Engineer: The target is xanthine-guanine phosphoribosyltransferase from Nitrobacter hamburgensis, a purine salvage enzyme. The site of interest takes in a strand, nearby helices and loops, and the binder is a 119-residue nanobody.

Target sequence: MTANTTPGKAFPVSWDQFHRDCRALTWRLNETGPFHAVVAITRGGLVPAAIVARELGVRVIDTVCIVSYDHNQKSELKVLKDISDATAKLGGGTGKGLLIVDDLVDTGATARVVRAMIPDAHFAAVYAKPLGKPLVDTFITEVSQDTWIYFPWDLDLAFAPPLRDGAA

Starting nanobody: EVQLVESGGGVVQPGGSLRLSCAASGSISSTGVMYWYRQAAGIERELIAYIASDGSADYVDSVKGRFTISRDNSENTMYLQMNSLRAEDTGLYYCDALRRRPGIAIFYWGQGTLVTVSS

Structure prediction before any mutation:
Amino acid sequence: MTANTTPGKAFPVSWDQFHRDCRALTWRLNETGPFHAVVAITRGGLVPAAIVARELGVRVIDTVCIVSYDHNQKSELKVLKDISDATAKLGGGTGKGLLIVDDLVDTGATARVVRAMIPDAHFAAVYAKPLGKPLVDTFITEVSQDTWIYFPWDLDLAFAPPLRDGAA
Amino acid sequence: EVQLVESGGGVVQPGGSLRLSCAASGSISSTGVMYWYRQAAGIERELIAYIASDGSADYVDSVKGRFTISRDNSENTMYLQMNSLRAEDTGLYYCDALRRRPGIAIFYWGQGTLVTVSS
């Protein structure tokens, strides 16, 4: 929270609000199922995936770990962990009946990789920005592209010094 | 390696039409999802449409009904038919493709083709 550069808008999300948004997401997803497995996009997708999987009664949870990597002015995403062979079989090889969960779809870069991996899976995010919105199937809230979302787990506060440094 | 070359940009009056092409070389032409993005001056590139290898397509709301994306897999070429052009459609139009290999995904961008909508 002490960074020098901040986006033009802030959207802080409490644990209570995030939990309610994840439950609302589940309500929308309940009409799409049934799902055979939930696939969380790490790290941000882990918390919402746990909530969604519990609420939908889905006991199989897997993960995908993707990191960005710049190389010679090309954007690359490295897949550090793909879904297991067992999860892939539950999705019939193309992801049918799999539910992907992320916290936010921003530019859609991660979504594009995951859709190439399991094109028939249902892609859900709690929040979406305009650039990523076309690549998500279900979301709860759209925020503007220049909005910075502060998720509850990102709001772990370091000790803050007093506003009045010995002057008061 | 993959190269994408856009063409078909130009100057057109409001209400006019243009057809953009994206010719792809390399290994992504038969299997991947291909995308059109545009970039107006001073803003980031925005997705406007994409098309899967089976021809299924989707569009952002601002272009839906006016733009049509298509692809010819035998020619390794994607097209964007732009109708009812407006001033706000002015910008640099890029095609983009994703190549996925085990453990890595790479986004390939063309150099862009300029579309100017002005009276």

Numbering runs sequentially along each chain, with no antibody scheme. How should I read the comparisons?

Analyst: The structures and every shift in binding are computed predictions, unchecked by experiment. Each variant is made from the baseline, the best design so far, and compared with it.

Engineer: What does Tyr35→Asp do in the binder's CDR1?

Analyst: The starting nanobody cannot be placed reliably on the target, so Tyr35 has no assignable contacts. Predicted binding is weaker with aspartate. The variant's placement is also uncertain, which leaves the loss unexplained.

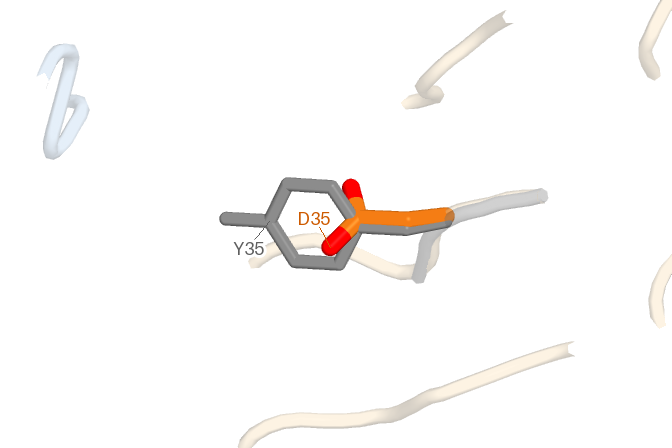
Tyr35→Asp, with the old binder laid onto the new pose, the old side chain gray and the new one orange; target residues, blue in close-ups, are too distant to appear here. Only one of the repeated predictions is pictured each time, with dashes for its possible hydrogen bonds; the text goes by what most predictions agree on, which may be fewer bonds.

Engineer: And Gly103→Trp, in CDR3?

Analyst: The glycine's partners are likewise unknown. This variant is expected to be a weaker binder, and it has no trustworthy pose to show why.

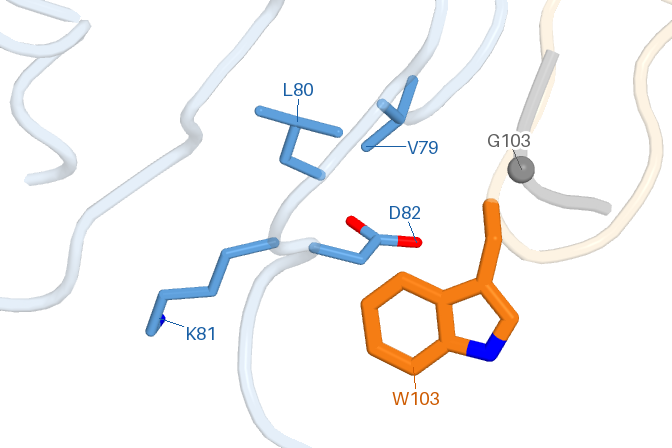
Gly103→Trp beside target Val79, Leu80, Lys81 and Asp82.

Engineer: What about reversing a CDR3 charge with Arg100→Glu?

Analyst: What Arg100 touches is unclear too. Predicted binding weakens, and the nanobody still has no settled position. A negative charge apparently suits this spot no better than a positive one. The start remains the baseline.

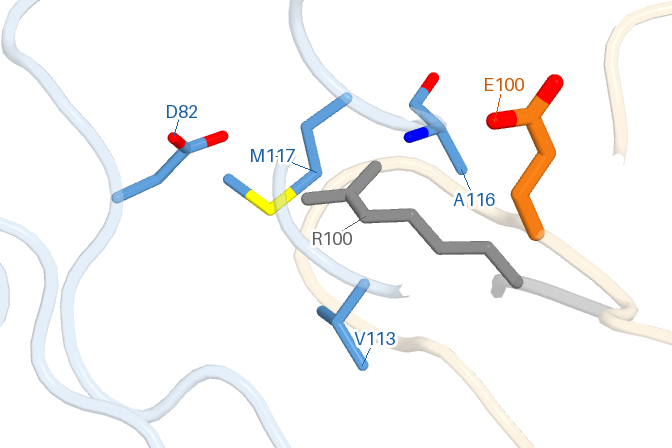
Arg100→Glu with target Asp82, Val113, Ala116 and Met117.

Engineer: How does Arg100→Leu compare?

Analyst: It replaces the same arginine, whose contacts are undefined. Predicted binding is much stronger, and this variant becomes the baseline. The complex now has a credible pose, with Leu100 resting against Ala116 and Met117 on a target helix. Those side chains are nonpolar, so leucine probably covers them without the cost of pulling a charged group out of water, which arginine and glutamate would both pay.

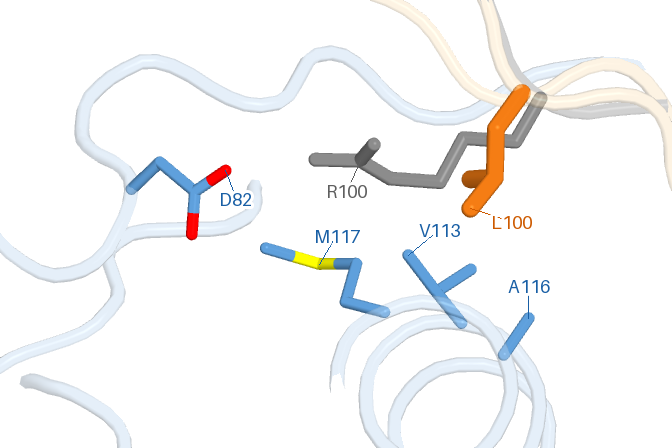
Arg100→Leu with target Asp82, Val113, Ala116 and Met117.

Engineer: With Leu100 carried forward, what comes of Ile104→Tyr?

Analyst: Ile104, in CDR3, lies against Glu76 of the target strand. Predicted binding is about the same, so isoleucine stays. Tyrosine meets the same glutamate, suggesting that either side chain can supply this contact. Elsewhere, binder Glu44 gains a hydrogen bond to the backbone of target Asn4, and binder Leu47 reaches target Pro134, with no evident net benefit.

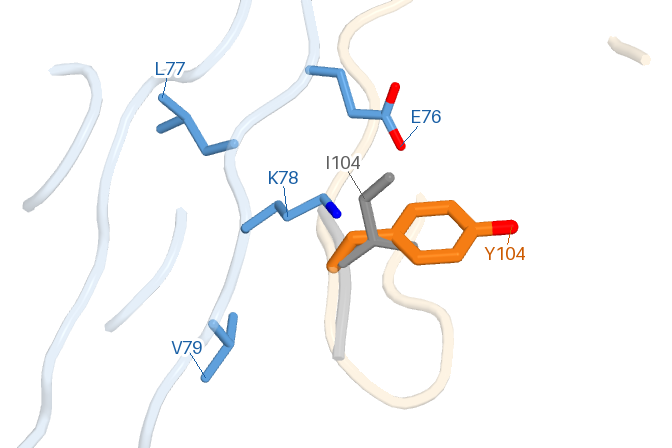
Ile104→Tyr alongside target Glu76, Leu77, Lys78 and Val79.

Engineer: Suppose the mutation is Leu100→Ile.

Analyst: Leucine covers target Ala116 and Met117, and swapping it for its isomer leaves predicted binding essentially unchanged. Isoleucine covers the same pair, while binder Leu47 picks up target Pro134 and binder Phe107 loses target Val113. Nonpolar character at this size seems to matter more than where the side chain branches. The baseline keeps leucine.

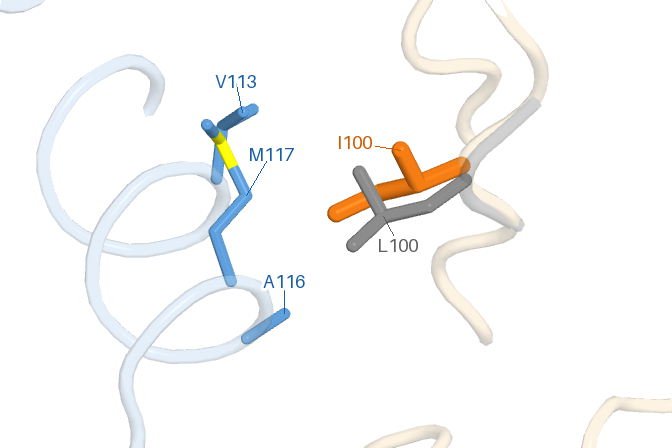
Leu100→Ile near target Val113, Ala116 and Met117.

Engineer: What happens with Phe107→Tyr, further along CDR3?

Analyst: Phe107 nestles among target Ser75, Leu77, Arg112 and Val113, and its backbone hydrogen bonds to that of Ser75. The variant is expected to be a much weaker binder. It no longer docks convincingly, so its contacts cannot be read. Tyrosine adds only a hydroxyl, which may lack room or a polar partner between the target's strand and helix.

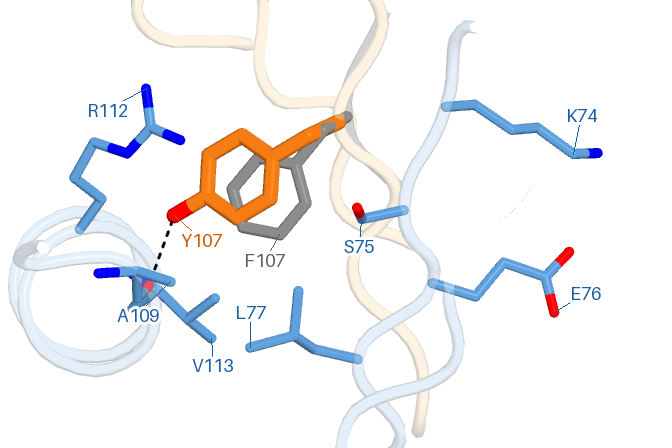
Phe107→Tyr amid target Ser75, Leu77, Ala109, Arg112 and Val113.

Engineer: And Phe107→Asp?

Analyst: This removes the same ring from between strand and helix, and predicted binding is far weaker. Aspartate keeps the backbone bond and contact with target Ser75 and forms a salt bridge with Arg112, but the packing against Leu77, Arg112 and Val113 is gone. Binder Tyr35 gains a hydrogen bond to target Arg112, and binder Leu47 and Ile106 reach target Pro134 and Lys74, respectively. These additions apparently cannot replace a buried ring.

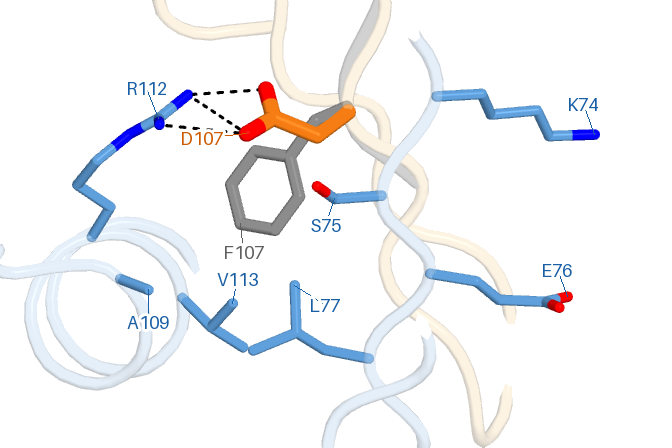
Phe107→Asp with target Lys74, Ser75, Leu77, Arg112 and Val113.

Engineer: How does Gly103→Phe fare?

Analyst: In this baseline, Gly103 makes a backbone-to-backbone hydrogen bond with target Val79. Predicted binding holds about level, and glycine stays. Phenylalanine preserves the bond, which needs no particular side chain, while binder Glu44 gains hydrogen bonds and packing with target Thr2. Bulk is therefore not always penalized here. The earlier tryptophan sat in a different baseline, so the two are not directly comparable.

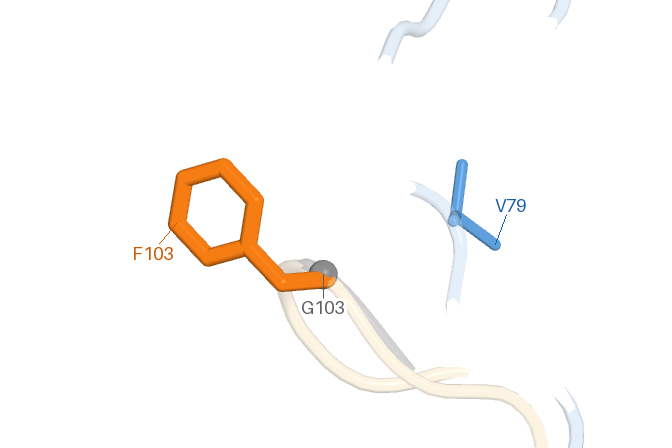
Gly103→Phe next to target Val79.

Engineer: What about Leu98→Trp?

Analyst: Leu98, also in CDR3, sits against Arg112 and Val113 on the target helix. With tryptophan, the nanobody is expected to be a far weaker binder. No dependable pose emerges. One plausible reading is that the large double ring overfills a space that suits leucine.

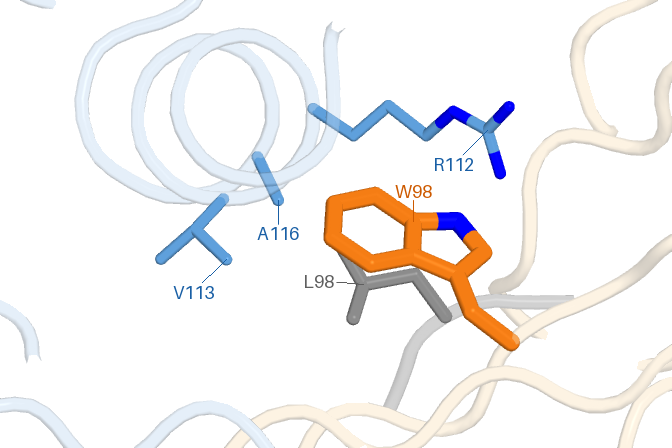
Leu98→Trp beside target Arg112, Val113 and Ala116.

Engineer: What does Phe107→Ala do?

Analyst: It trims away the ring that touches target Ser75, Leu77, Arg112 and Val113. Predicted binding is much weaker. Alanine retains only the backbone bond to Ser75. Binder Glu1 gains a salt bridge with target Lys74, and binder Ile106 and Leu47 meet target Lys74 and Pro134, respectively. Since alanine brings no charge, lost packing alone seems enough to cause a large drop.

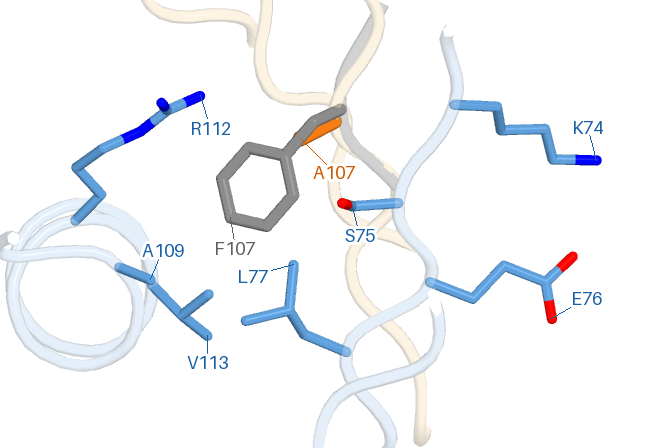
Phe107→Ala among target Ser75, Leu77, Ala109, Arg112 and Val113.

Engineer: Over in CDR2, how about Tyr50→Thr?

Analyst: Tyr50 only grazes Pro134 and Leu135 in a target loop. The variant is expected to be a stronger binder, so Thr50 joins Leu100 in the baseline. Threonine makes no consistent contact with the target, so contacts do not explain the gain. Perhaps removing a bulky, poorly engaged ring lets the neighboring surface settle.

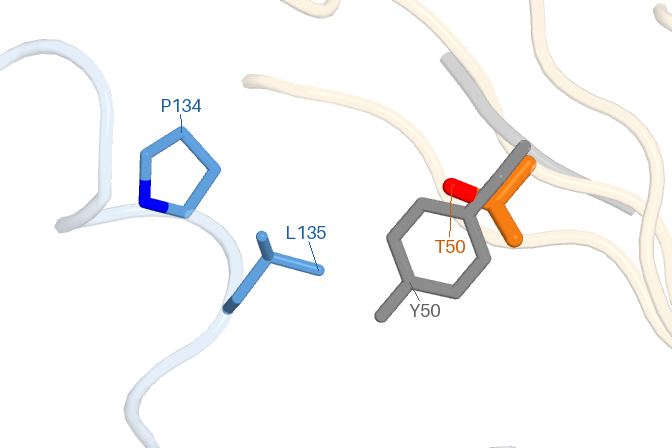
Tyr50→Thr near target Pro134 and Leu135.

Engineer: And Ile106→Thr, back in CDR3?

Analyst: Ile106 brushes target Ser75 and Glu76. Predicted binding is slightly stronger, and the mutation is carried forward. Threonine touches the same pair just as lightly. A small polar side chain may be more comfortable beside these polar residues, though no new contact supports that idea.

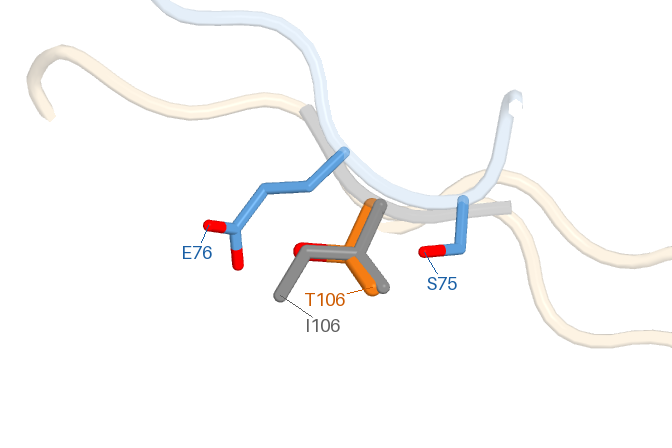
Ile106→Thr alongside target Ser75 and Glu76.

Engineer: What does Phe107→Asp do on this baseline?

Analyst: Here the ring contacts target Ala109 as well as Ser75, Leu77, Arg112 and Val113. Once again, predicted binding is far weaker, so phenylalanine stays. Aspartate keeps the backbone bond to Ser75 and pairs with Arg112 in a salt bridge, but loses all the ring's packing. Binder Tyr37 also loses its packing against Arg112. Binder Glu1 and Tyr108 engage target Lys74, and binder Thr106 hydrogen bonds to target Glu76. As before, scattered gains seem unable to offset the missing ring.

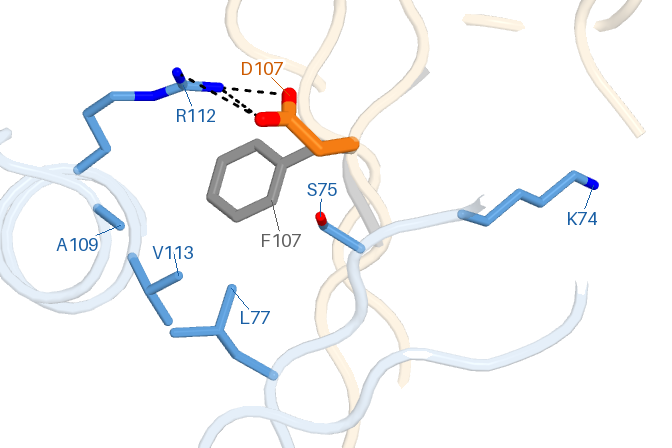
Phe107→Asp with target Lys74, Ser75, Leu77, Ala109, Arg112 and Val113.

Engineer: Which design comes out best overall?

Analyst: The one combining Arg100→Leu, Tyr50→Thr and Ile106→Thr. It is expected to be a much stronger binder than the start, and its interface is modelled with confidence.

Final nanobody: EVQLVESGGGVVQPGGSLRLSCAASGSISSTGVMYWYRQAAGIERELIATIASDGSADYVDSVKGRFTISRDNSENTMYLQMNSLRAEDTGLYYCDALRLRPGIATFYWGQGTLVTVSS

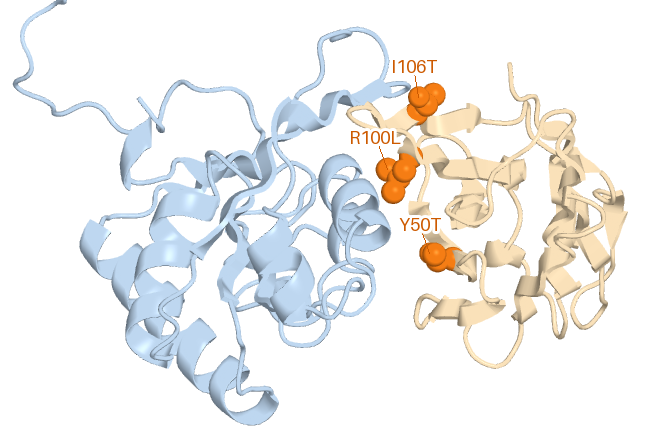
The whole final complex, with the target pale blue, the binder pale orange and the side chains that differ from the start as orange spheres.

Engineer: So what does this target want from a binder?

Analyst: The predictions favor a CDR3 that pairs with the target's strand and lays nonpolar side chains on the adjacent helix. Binder Gly103, Ala105 and Phe107 make backbone hydrogen bonds to target Val79, Leu77 and Ser75, respectively. Position 107 does best with phenylalanine, position 98 with leucine, and position 100 with leucine or isoleucine over target Ala116 and Met117.

Around that core, target Arg112 receives a salt bridge from binder Asp96, a hydrogen bond from Tyr37 and packing from Tyr35. Binder framework residues Glu44, Leu47 and Val60 meet target Leu131, Leu135 and Pro134, respectively, though no variant isolates the worth of these surrounding contacts. At the margins, threonine is favored at binder position 50 and slightly at 106, while 103 tolerates phenylalanine and 104 tyrosine.

The predictions argue against a charge at 100, tryptophan at 98, and tyrosine, alanine or aspartate at 107, even where a salt bridge results. Aspartate at 35 and tryptophan at 103 are also disfavored, on evidence from the uncertainly placed starting design alone.